A phenylalanine on a loop stood out at this site, lying among helices that offered both hydrophobic side chains and lysines. It belonged to the target, a putative toxin-antitoxin system toxin component of the PIN family from Pseudomonadota, possibly represented here by a single domain.

Target sequence: MHSDYLVIDTNILISGLLFPKSNPNLAVKKALLGYTICVSQATFDEFLEVSARPKFAKYFSIQEREEFIANLLDAVKFVEIKETITDCQDPKDNKFLEVAISAKAKYLVTGDKKDLLSMNPYRNVEIISVSEFLAETR

Starting binder sequence: MFSERAKSLISQLNALRNYFQNDIDVDFDDFDVILHEIIRADLTDEEFDILIKLYQEYLKEFKEYIKKKEKKKKQ

A model of the two together, with the target as the first chain:
């Protein structure tokens, strides 16, 4: 079975780690079961850096973080970036578009209403919210 | 003393709570948006902890509100 490619915003991954019973984590689980999650070194490194911040230490253990990382590493596809994108108002978000375009991803899942979601559709990539992704049956 | 960013996020959470308490449309994406901003913001540990506590409390209330609304539809 050939899975469609998907990009997930770092903040959705962090939200899932913070709140395992939340809709963001349901979206991560749906993505792991039905899609191939694509990352670049830059987006994966951002997740590693953010999830290690001291402010999160009381919300999930080192073991919980390591298990989440191991599960991601077993499932993600590392994509080589083929073009530079500068279209985002927040330049830190361009890396998600770069992965999505380079991977030819079907979806970019994000909670960023003021920037990324307002850019939908971005070329052939559908930029959708957690709720939209969870409601998707295709 | 809370930063202006933290005060703004608290105000947004309070607004969401007021909206669904008055039957104004709120959905789970509205809470996900605010959580996204809490995660990204340069907050002190105290500010972060208070915002996360408030987020969790209001989300729990919202889930209860949704359950009540669903029971009314079945009646």
């Amino acid at each position: 079975m050939h899975s469609d490619y998907l990009v997930i915003d770092t903040n959705i991954l962090i939200s899932g780690l913070l709140f395992p019973k939340s809709n963001p984590n349901l979206a991560v689980k749906k993505a792991l079961l039905g899609y191939t999650i694509c990352v670049s070194q830059a987006t994966f490194d951002e997740f590693l850096e953010v999830s290690a911040r001291p402010k999160f230490a009381k919300y999930f253990s080192i073991q919980e973080r390591e298990e989440f990382i191991a599960n991601l590493l077993d499932a993600v596809k590392f994509v080589e970036i083929k073009e530079t994108i500068t279209d985002c108002q927040d330049p830190k978000d361009n890396k998600f578009l770069e992965v999505a375009i380079s991977a030819k991803a079907k979806y970019l899942v994000t909670g960023d209403k003021k920037d990324l979601l307002s850019m939908n559709p971005y070329r052939n990539v559908e930029i959708i919210s957690v709720s939209e992704f969870l409601a998707e049956t295709r | 003393m809370f930063s202006e960013r933290a005060k703004s996020l608290i105000s947004q959470l309070n607004a969401l709570r007021n909206y669904f308490q008055n039957d104004i449309d709120v959905d789970f994406d509205d809470f996900d948006v605010i959580l996204h901003e809490i995660i990204r913001a340069d907050l002190t540990d105290e500010e972060f902890d208070i915002l996360i506590k408030l987020y969790q409390e209001y989300l729990k209330e919202f889930k209860e509100y949704i359950k009540k609304k669903e029971k009314k539809k079945k009646q």

All structures and binding outcomes here were computed, and none was measured. The starting binder met the target through its second and third helices and the loop between them. Helix 3 lay against that phenylalanine, Phe19, and the target's Lys55 to Tyr59 stretch, while helix 2 ran past the target's Asn11, Ser15, Lys113 and Ser131. Each mutant was made from, and compared with, the best design so far, called the working design. Substitutions always refer to the binder.

## Mutant 1: positions 35, 38, 49 and 55

The first mutant combined p.Leu35Phe, p.Ile38Trp, p.Asp49Thr and p.Tyr55Asp. On the target, Leu35 had packed against Ser15 and Phe19, Ile38 had grazed Lys55, and Asp49 had formed a salt bridge to Lys58 and a hydrogen bond to Tyr59. The binder's Tyr55 had rested on Phe19.

Predicted affinity, with the working design as reference, decreased sharply. The mutant could not be placed reliably on the target. Added bulk on helix 2 and lost partners on helix 3 were both plausible causes.

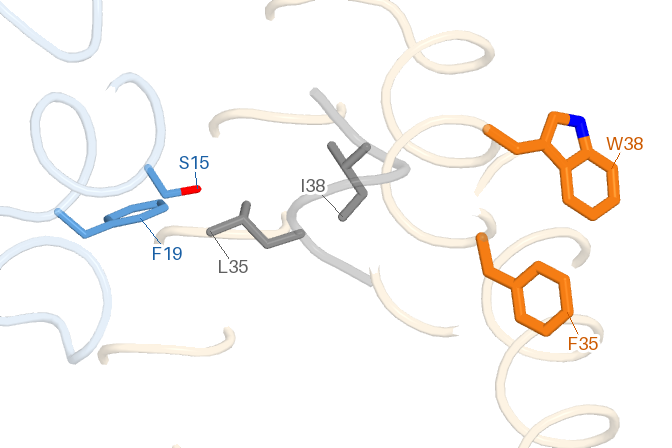
The p.Ile38Trp and p.Leu35Phe substitutions, laid onto the earlier design's pose, are shown near target Ser15 and Phe19, with old side chains gray, new ones orange and target residues blue. Throughout, dashed lines are the polar contacts of just the one model drawn; the text follows the consensus of the predictions, so the two can differ.

## Mutant 2: positions 52 and 55

Next came p.Ile52Met and p.Tyr55Lys. Both original helix 3 residues had touched the target's Phe19, and Ile52 had also reached its Tyr59.

The pair weakened predicted affinity. Met52 kept those partners and added target Leu18, but the new lysine hardly met Phe19, and binder Ala41 lost its backbone hydrogen bond to target Lys55. Poorer cover for the Phe19 ring may have contributed.

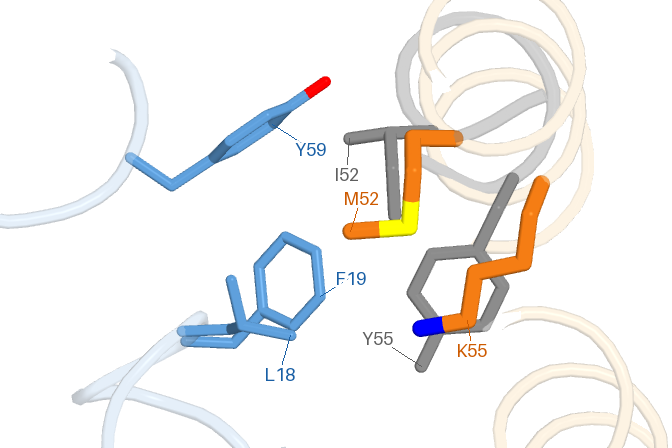
The p.Ile52Met and p.Tyr55Lys substitutions are shown with target Leu18, Phe19 and Tyr59.

## Mutant 3: positions 28, 35, 40 and 56

This mutant carried p.Phe28Tyr, p.Leu35Lys, p.Arg40Trp and p.Gln56Leu. Phe28 had brushed the target's Asn23 and Ser131, and Leu35 and Gln56 had both met its Phe19. Arg40 had packed on target Asn11 and paired with Asp90 and Asp93.

As I read the prediction, this was a heavy loss for binding. No dependable pose emerged. A charge in place of Leu35's hydrophobic packing was one suspect among the four changes.

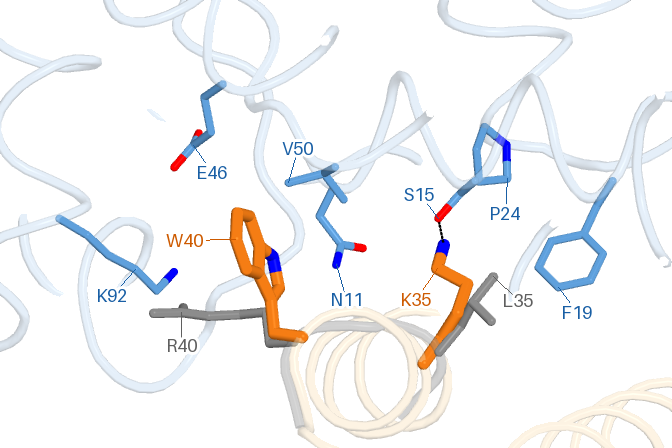
The p.Arg40Trp and p.Leu35Lys substitutions are shown with target residues including Asn11, Ser15 and Phe19.

## Mutant 4: position 36

The lone substitution p.His36Gln replaced a helix 2 histidine that had hydrogen-bonded to the target's Asn11 and packed against both it and Asp112.

Computed affinity was roughly maintained, and the working design stayed unchanged. Gln36 lay against target Asn11 and Gly111 without the hydrogen bond, suggesting that neither that bond nor the ring was essential.

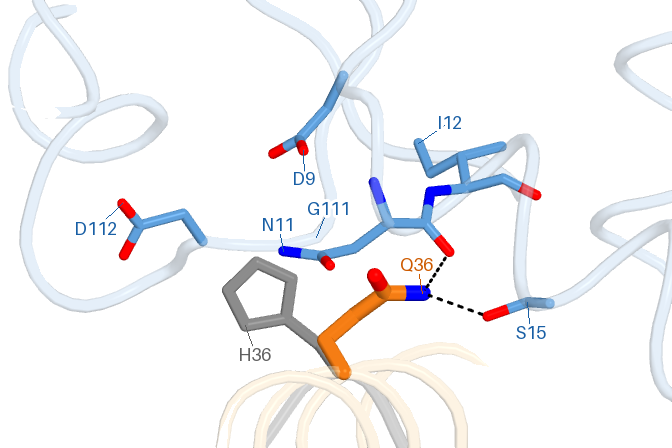
The p.His36Gln substitution is shown with target residues including Asn11, Gly111 and Asp112.

## Mutant 5: positions 36 and 39

Here p.His36Leu accompanied p.Ile39Met. His36 had engaged the target's Asn11, while Ile39 had nestled against its Ile14, Ser15 and Leu18, with a backbone hydrogen bond to its Lys55.

These substitutions weakened modelled affinity and left the pose uncertain. Leucine may have suited the polar surroundings of position 36 poorly, or flexible methionine may have fitted less snugly than branched isoleucine.

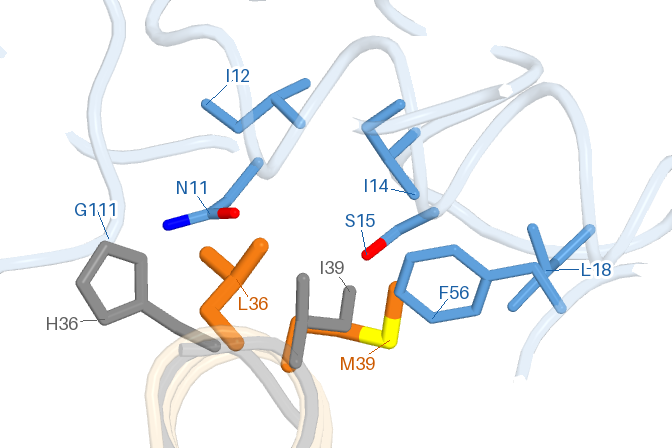
The p.Ile39Met and p.His36Leu substitutions are shown with target residues including Asn11, Ile14, Ser15 and Leu18.

## Mutant 6: positions 28 and 48

The substitutions were p.Phe28Leu and p.Phe48Ser. Phe28 had only skimmed the target, whereas Phe48, on helix 3, had packed against its Lys55, Phe56 and Tyr59.

To my eye, the model showed a loss for binding. It gave no trustworthy placement. Serine could hardly fill a ring's space in that aromatic patch, making position 48 the likelier cause.

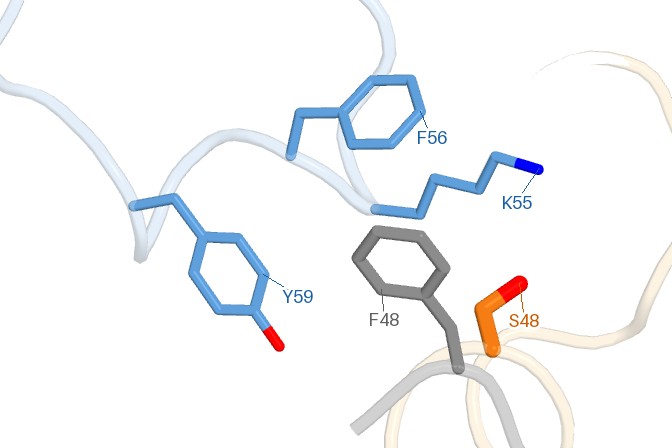
The p.Phe48Ser substitution is shown with target Lys55, Phe56 and Tyr59.

## Mutant 7: position 56

With p.Gln56Tyr, an aromatic ring replaced the helix 3 glutamine that had leaned on the target's Phe19.

Predicted affinity decreased relative to the working design. The tyrosine still packed on Phe19, so the contacts did not explain the drop.

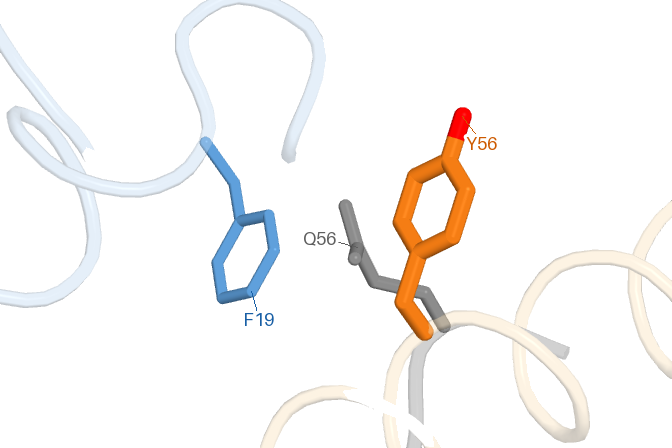
The p.Gln56Tyr substitution is shown with target Phe19.

## Mutant 8: positions 29 and 37

This mutant paired p.Asp29Phe with p.Glu37Trp, both on helix 2. Asp29 had hydrogen-bonded to the target's Ser129 and Ser131, while Glu37 had no stable partner.

The pair left computed affinity about as it was and was not kept. Phe29 packed on target Lys113, Leu117 and Ser129, with a backbone hydrogen bond to Ser131, and Trp37 grazed Asp112 and Lys114. Binder His36 and Asp45 gained packing, but Asp30 lost its salt bridge to target Lys113. New packing apparently offset the lost polar bonds.

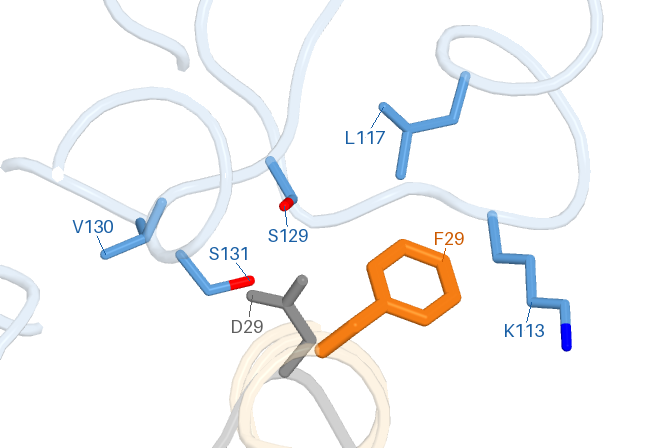
The p.Asp29Phe substitution is shown with target residues including Lys113, Leu117, Ser129 and Ser131.

## Mutant 9: positions 37 and 48

Here p.Glu37Tyr came with p.Phe48Gln. Glu37 had made no lasting contact, and Phe48 had sat against the target's Lys55, Phe56 and Tyr59.

I read the computed result as a loss for binding. Tyr37 hydrogen-bonded to target Asp112 and the Lys114 backbone. Gln48 bonded to and packed on target Lys55 but left Phe56 and Tyr59, and binder Ile39 lost its backbone bond to that lysine. The new hydrogen bonds probably could not repay the missing aromatic packing.

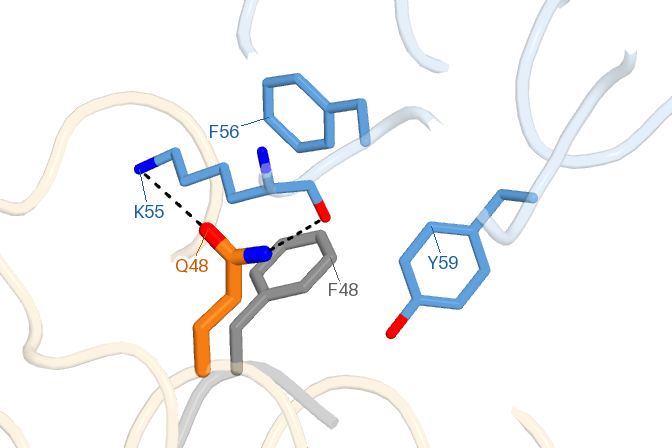
The p.Phe48Gln substitution is shown with target Lys55, Phe56 and Tyr59.

## Mutant 10: positions 28, 29, 48 and 49

This set comprised p.Phe28Asn, p.Asp29Ala, p.Phe48Ile and p.Asp49Ile. Phe28 had lightly touched the target's Asn23 and Ser131, and Asp29 had bonded to its Ser129 and Ser131. Phe48 and Asp49 had together covered target Lys55, Phe56, Lys58 and Tyr59.

Modelled affinity fell far below that of the working design, and no credible pose was found. Stripping side-chain partners from two separate patches at once may have left too little to orient the binder.

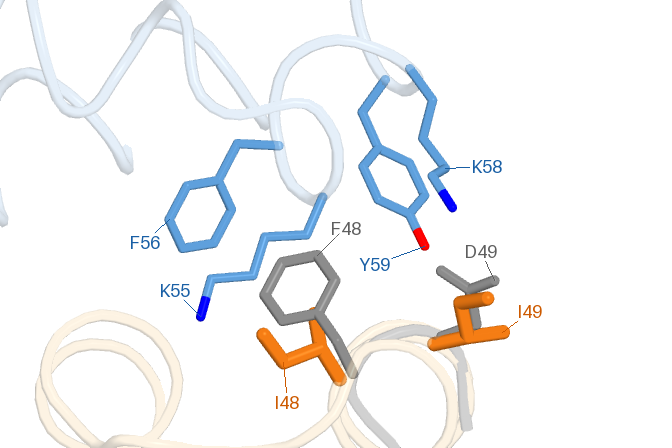
The p.Phe48Ile and p.Asp49Ile substitutions are shown with target Lys55, Phe56, Lys58 and Tyr59.

## Mutant 11: positions 30, 32, 39 and 52

The mutant combined p.Asp30Met, p.Asp32Ala, p.Ile39Leu and p.Ile52Met. On the target, Asp30 had paired with Lys113, Asp32 had touched Pro24, Ile39 had packed on Ile14, Ser15 and Leu18, and Ile52 had met Phe19 and Tyr59.

The combination weakened predicted affinity. Met30 and Ala32 held no steady contacts, and Leu39 shifted to target Asn11, Ile14 and Phe56. Met52 again added target Leu18 and binder His36 reached Gly111, but binder Ala41 again lost its backbone bond. Losses along helix 2 plausibly outweighed the additions.

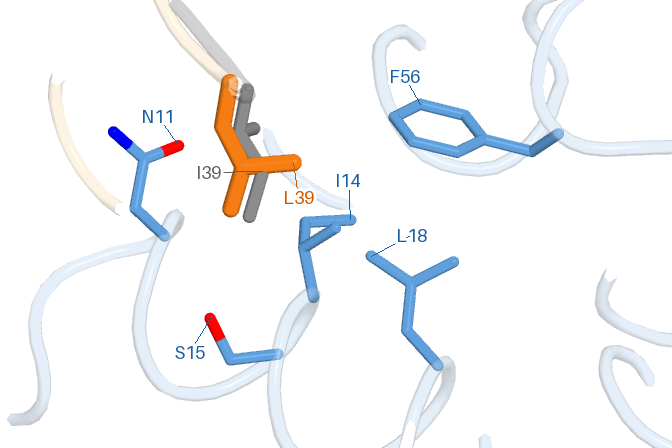
The p.Ile39Leu substitution is shown with target Asn11, Ile14, Ser15, Leu18 and Phe56.

## Mutant 12: positions 28, 35, 37 and 56

Here p.Phe28Tyr and p.Leu35Lys returned, alongside p.Glu37Lys and p.Gln56Glu. Leu35 and Gln56 had packed on the target's Phe19, while Phe28 and Glu37 had made little or no contact.

In my view, the prediction was a severe loss for binding. The binder's placement was unresolved. Charges beside target Phe19 could have been costly, as could a lysine near target Lys114. Every mutant altering Leu35 had fared very badly, though always with other changes present.

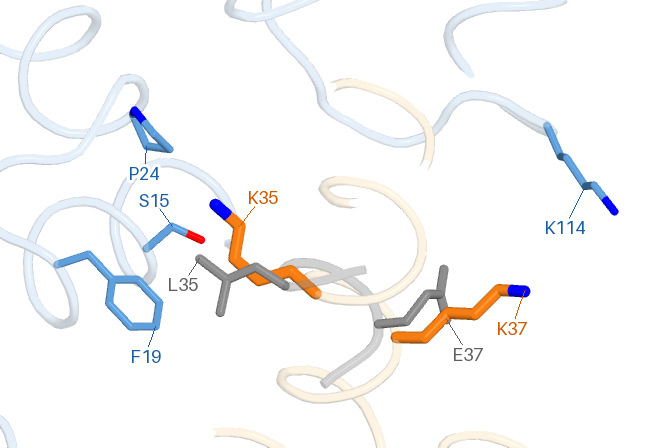
The p.Leu35Lys and p.Glu37Lys substitutions are shown with target Ser15, Phe19, Pro24 and Lys114.

## Mutant 13: position 32

The single substitution p.Asp32Ile replaced a helix 2 aspartate that had packed on the target's Pro24.

Against the working design, predicted affinity increased, and this mutant took its place. Ile32 kept target Pro24 and added Val130, while binder Asp27 gained a salt bridge to target Lys113. Proline and valine offer a carboxylate little, so a hydrophobic side chain large enough to span them was probably the better match.

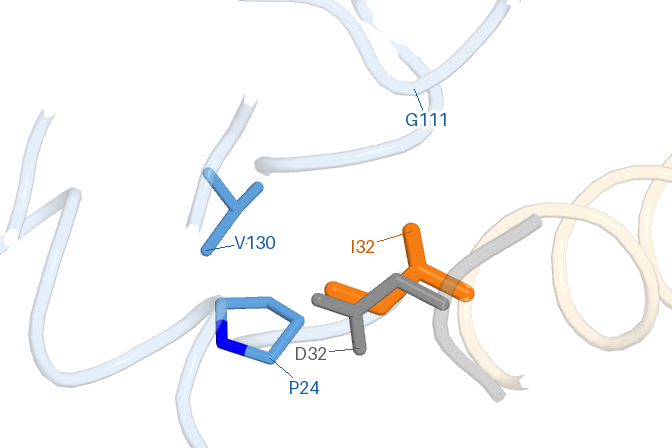
The p.Asp32Ile substitution is shown with target Pro24, Gly111 and Val130.

## Mutant 14: position 33

Next, p.Val33Ser changed the neighbouring valine, which had packed on the target's Lys113.

This improved computed affinity and was carried forward. Ser33 still touched that lysine, while binder His36 and Asp45 picked up packing on target Asp112 and Lys55, respectively. A smaller, polar side chain may have let helix 2 settle more comfortably against this polar loop.

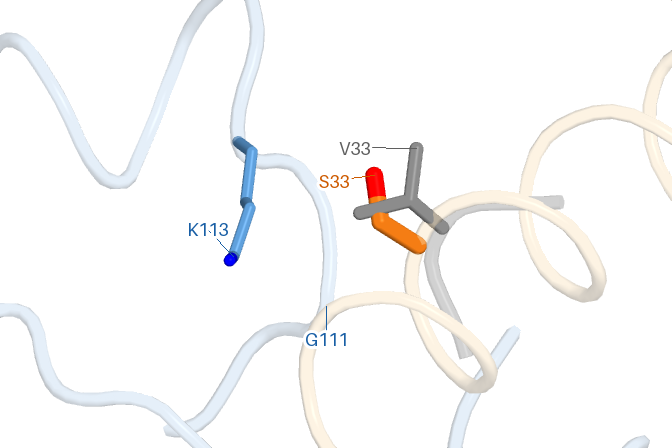
The p.Val33Ser substitution is shown with target Gly111 and Lys113.

## Mutant 15: position 45

The substitution p.Asp45Phe replaced a helix 3 aspartate that had rested against the target's Lys55.

I took this as a non-event for predicted binding, and it was not retained. Phe45 touched target Pro54 as well as Lys55, but the extra packing seemed to be worth no more than the acid it displaced.

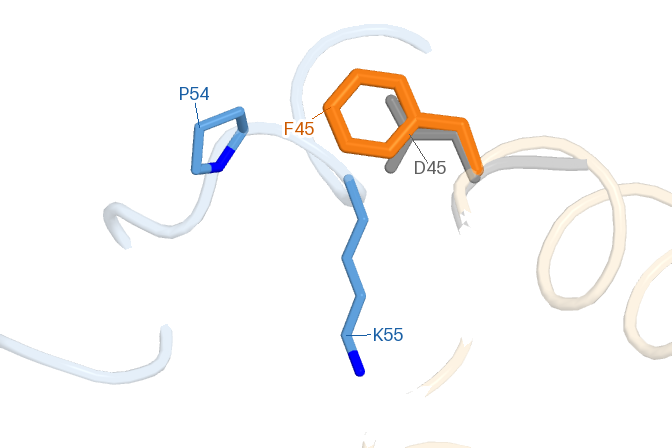
The p.Asp45Phe substitution is shown with target Pro54 and Lys55.

## Mutant 16: position 73

With p.Lys73Glu, the charge was reversed near the end of helix 3, where the lysine had no regular target contact.

Modelled affinity was essentially maintained, so the working design stood. The glutamate found no partner either, presumably lying too far from the interface to matter.

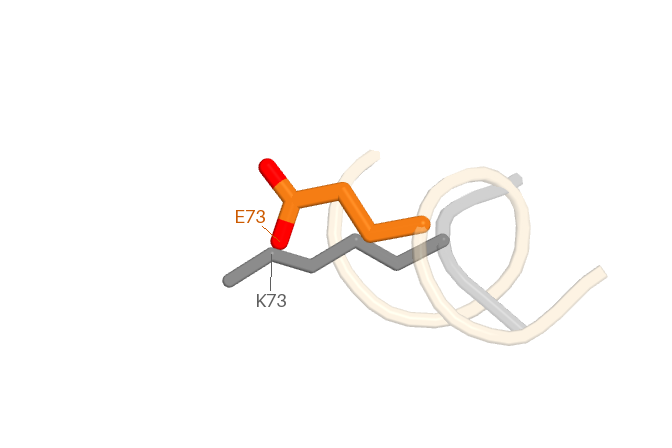
The p.Lys73Glu substitution is shown, with no target residue close enough to be drawn.

## Mutant 17: positions 28 and 36

This mutant joined p.Phe28Asp to p.His36Ser. Phe28 had brushed the target's Asn23 and Ser131, and His36 had hydrogen-bonded to its Asn11 and packed on Asn11 and Asp112.

The pair improved predicted affinity and entered the working design. Asp28 hydrogen-bonded to target Asn23, while Ser36 kept only the packing on Asn11. Trading a scarcely used ring for a polar bond could have helped, as could less bulk at position 36, but neither was tested alone.

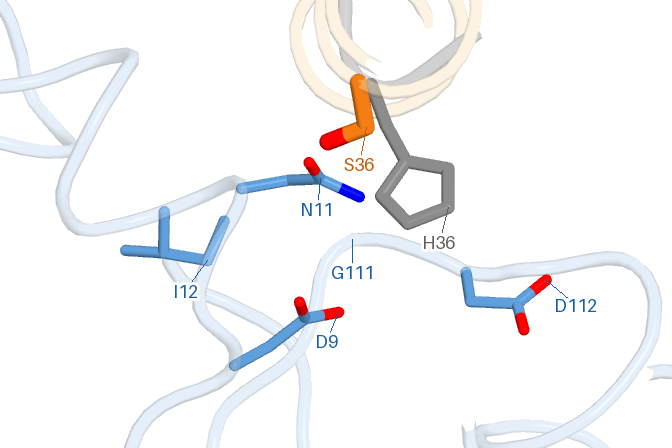
The p.His36Ser substitution is shown with target residues including Asn11, Gly111 and Asp112.

## Mutant 18: positions 19, 40, 43 and 73

The substitutions were p.Tyr19Asn on helix 1, p.Arg40Ser on helix 2, p.Leu43Val in the following loop and p.Lys73Glu. Only Arg40 had steadily engaged the target, through salt bridges to its Asp90 and Asp93.

As I saw it, this was a predicted gain for binding, and all four were kept. Ser40 merely grazed target Asn11, and the other three made no steady contact. However, binder Ser36 gained a backbone hydrogen bond to Asn11, and Ile39 now packed on it. Removing the long arginine may have let the helix seat closer, though the credit could not be assigned.

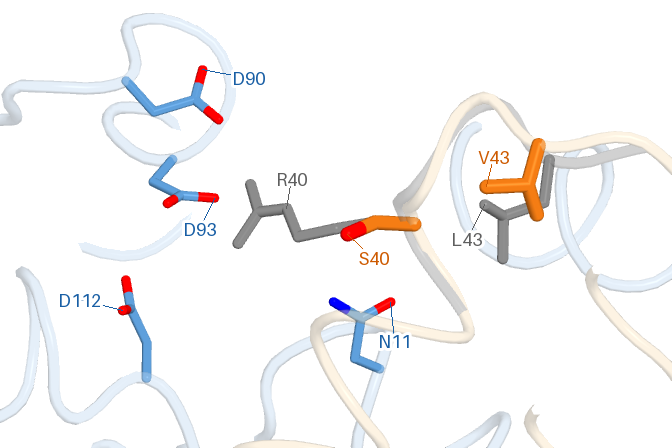
The p.Arg40Ser and p.Leu43Val substitutions are shown with target Asn11, Asp90, Asp93 and Asp112.

## Mutant 19: positions 27, 37, 38 and 52

This mutant carried p.Asp27Leu, p.Glu37Val, p.Ile38Met and p.Ile52Ala. Asp27 and Glu37 had by now formed salt bridges to the target's Lys113 and Lys114, respectively. Ile38 had skimmed target Lys55, and Ile52 had packed on Phe19 and Tyr59.

Predicted affinity decreased relative to the working design. Leu27 and Val37 lost their partners, while Met38 and Ala52 kept theirs. Binder Ser40 gained a hydrogen bond to target Asn11, and Asp29 stopped packing on Ser129. The missing salt bridges and the smaller side chain at 52 were likely contributors.

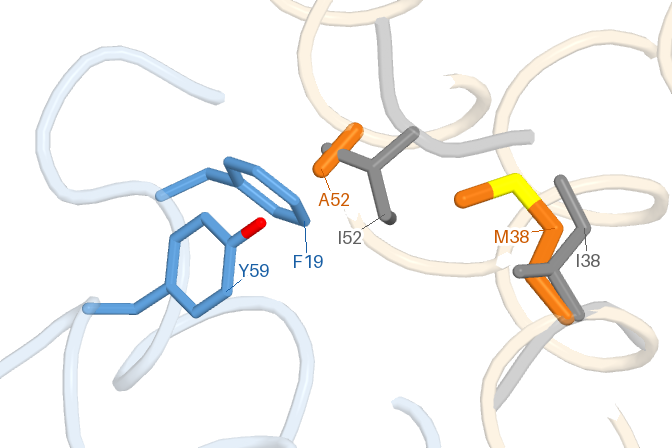
The p.Ile52Ala and p.Ile38Met substitutions are shown with target Phe19 and Tyr59.

## What the predictions favored

The best design overall was mutant 18, which had a confidently modelled interface and far better predicted binding than the start. It carried p.Tyr19Asn, p.Phe28Asp, p.Asp32Ile, p.Val33Ser, p.His36Ser, p.Arg40Ser, p.Leu43Val and p.Lys73Glu.

Final binder sequence: MFSERAKSLISQLNALRNNFQNDIDVDDDDFISILSEIISADVTDEEFDILIKLYQEYLKEFKEYIKKKEKKEKQ

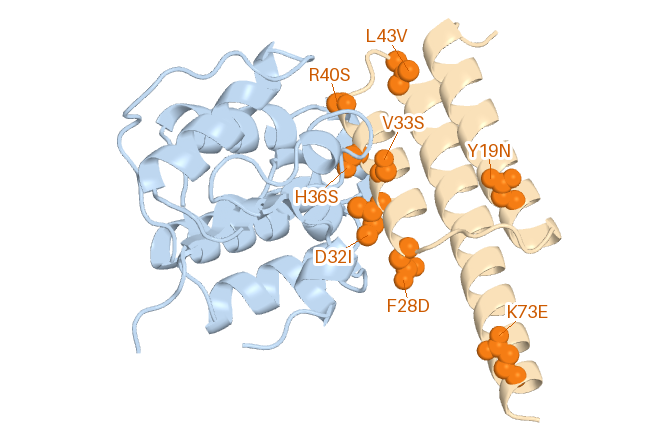
The whole final complex is shown with the target pale blue, the binder pale orange and the side chains that differ from the start as orange spheres.

The predictions favored keeping the binder's hydrophobic centre. Leu35, Ile52 and Tyr55, together with Gln56, surrounded the target's Phe19. Binder Ile39 lay against target Ile14 and Leu18, and the ring of Phe48 met target Phe56 and Tyr59. Most of this evidence came from combined substitutions. Single substitutions directly supported isoleucine at 32, against target Pro24 and Val130, and serine at 33.

Along the target's Asn11 and Gly111, the models favored small polar side chains at binder positions 33, 36 and 40, with Ser33 ultimately hydrogen-bonding to the Gly111 backbone. Around the rim they favored acids: binder Asp27 and Asp30 for target Lys113, Glu37 for Lys114, Asp49 for Lys58, and Asp28 for Asn23. Binder Asp29 bonded to target Ser129 and Ser131, although it proved replaceable in one mutant.

The changes to avoid, on these predictions, were charges beside the target's Phe19, loss of the ring at binder position 48, tyrosine at 56, and reshaping Leu35, Ile39 or Ile52. Adding aromatic bulk at 29, 37 or 45 brought no predicted gain, even where it made new contacts.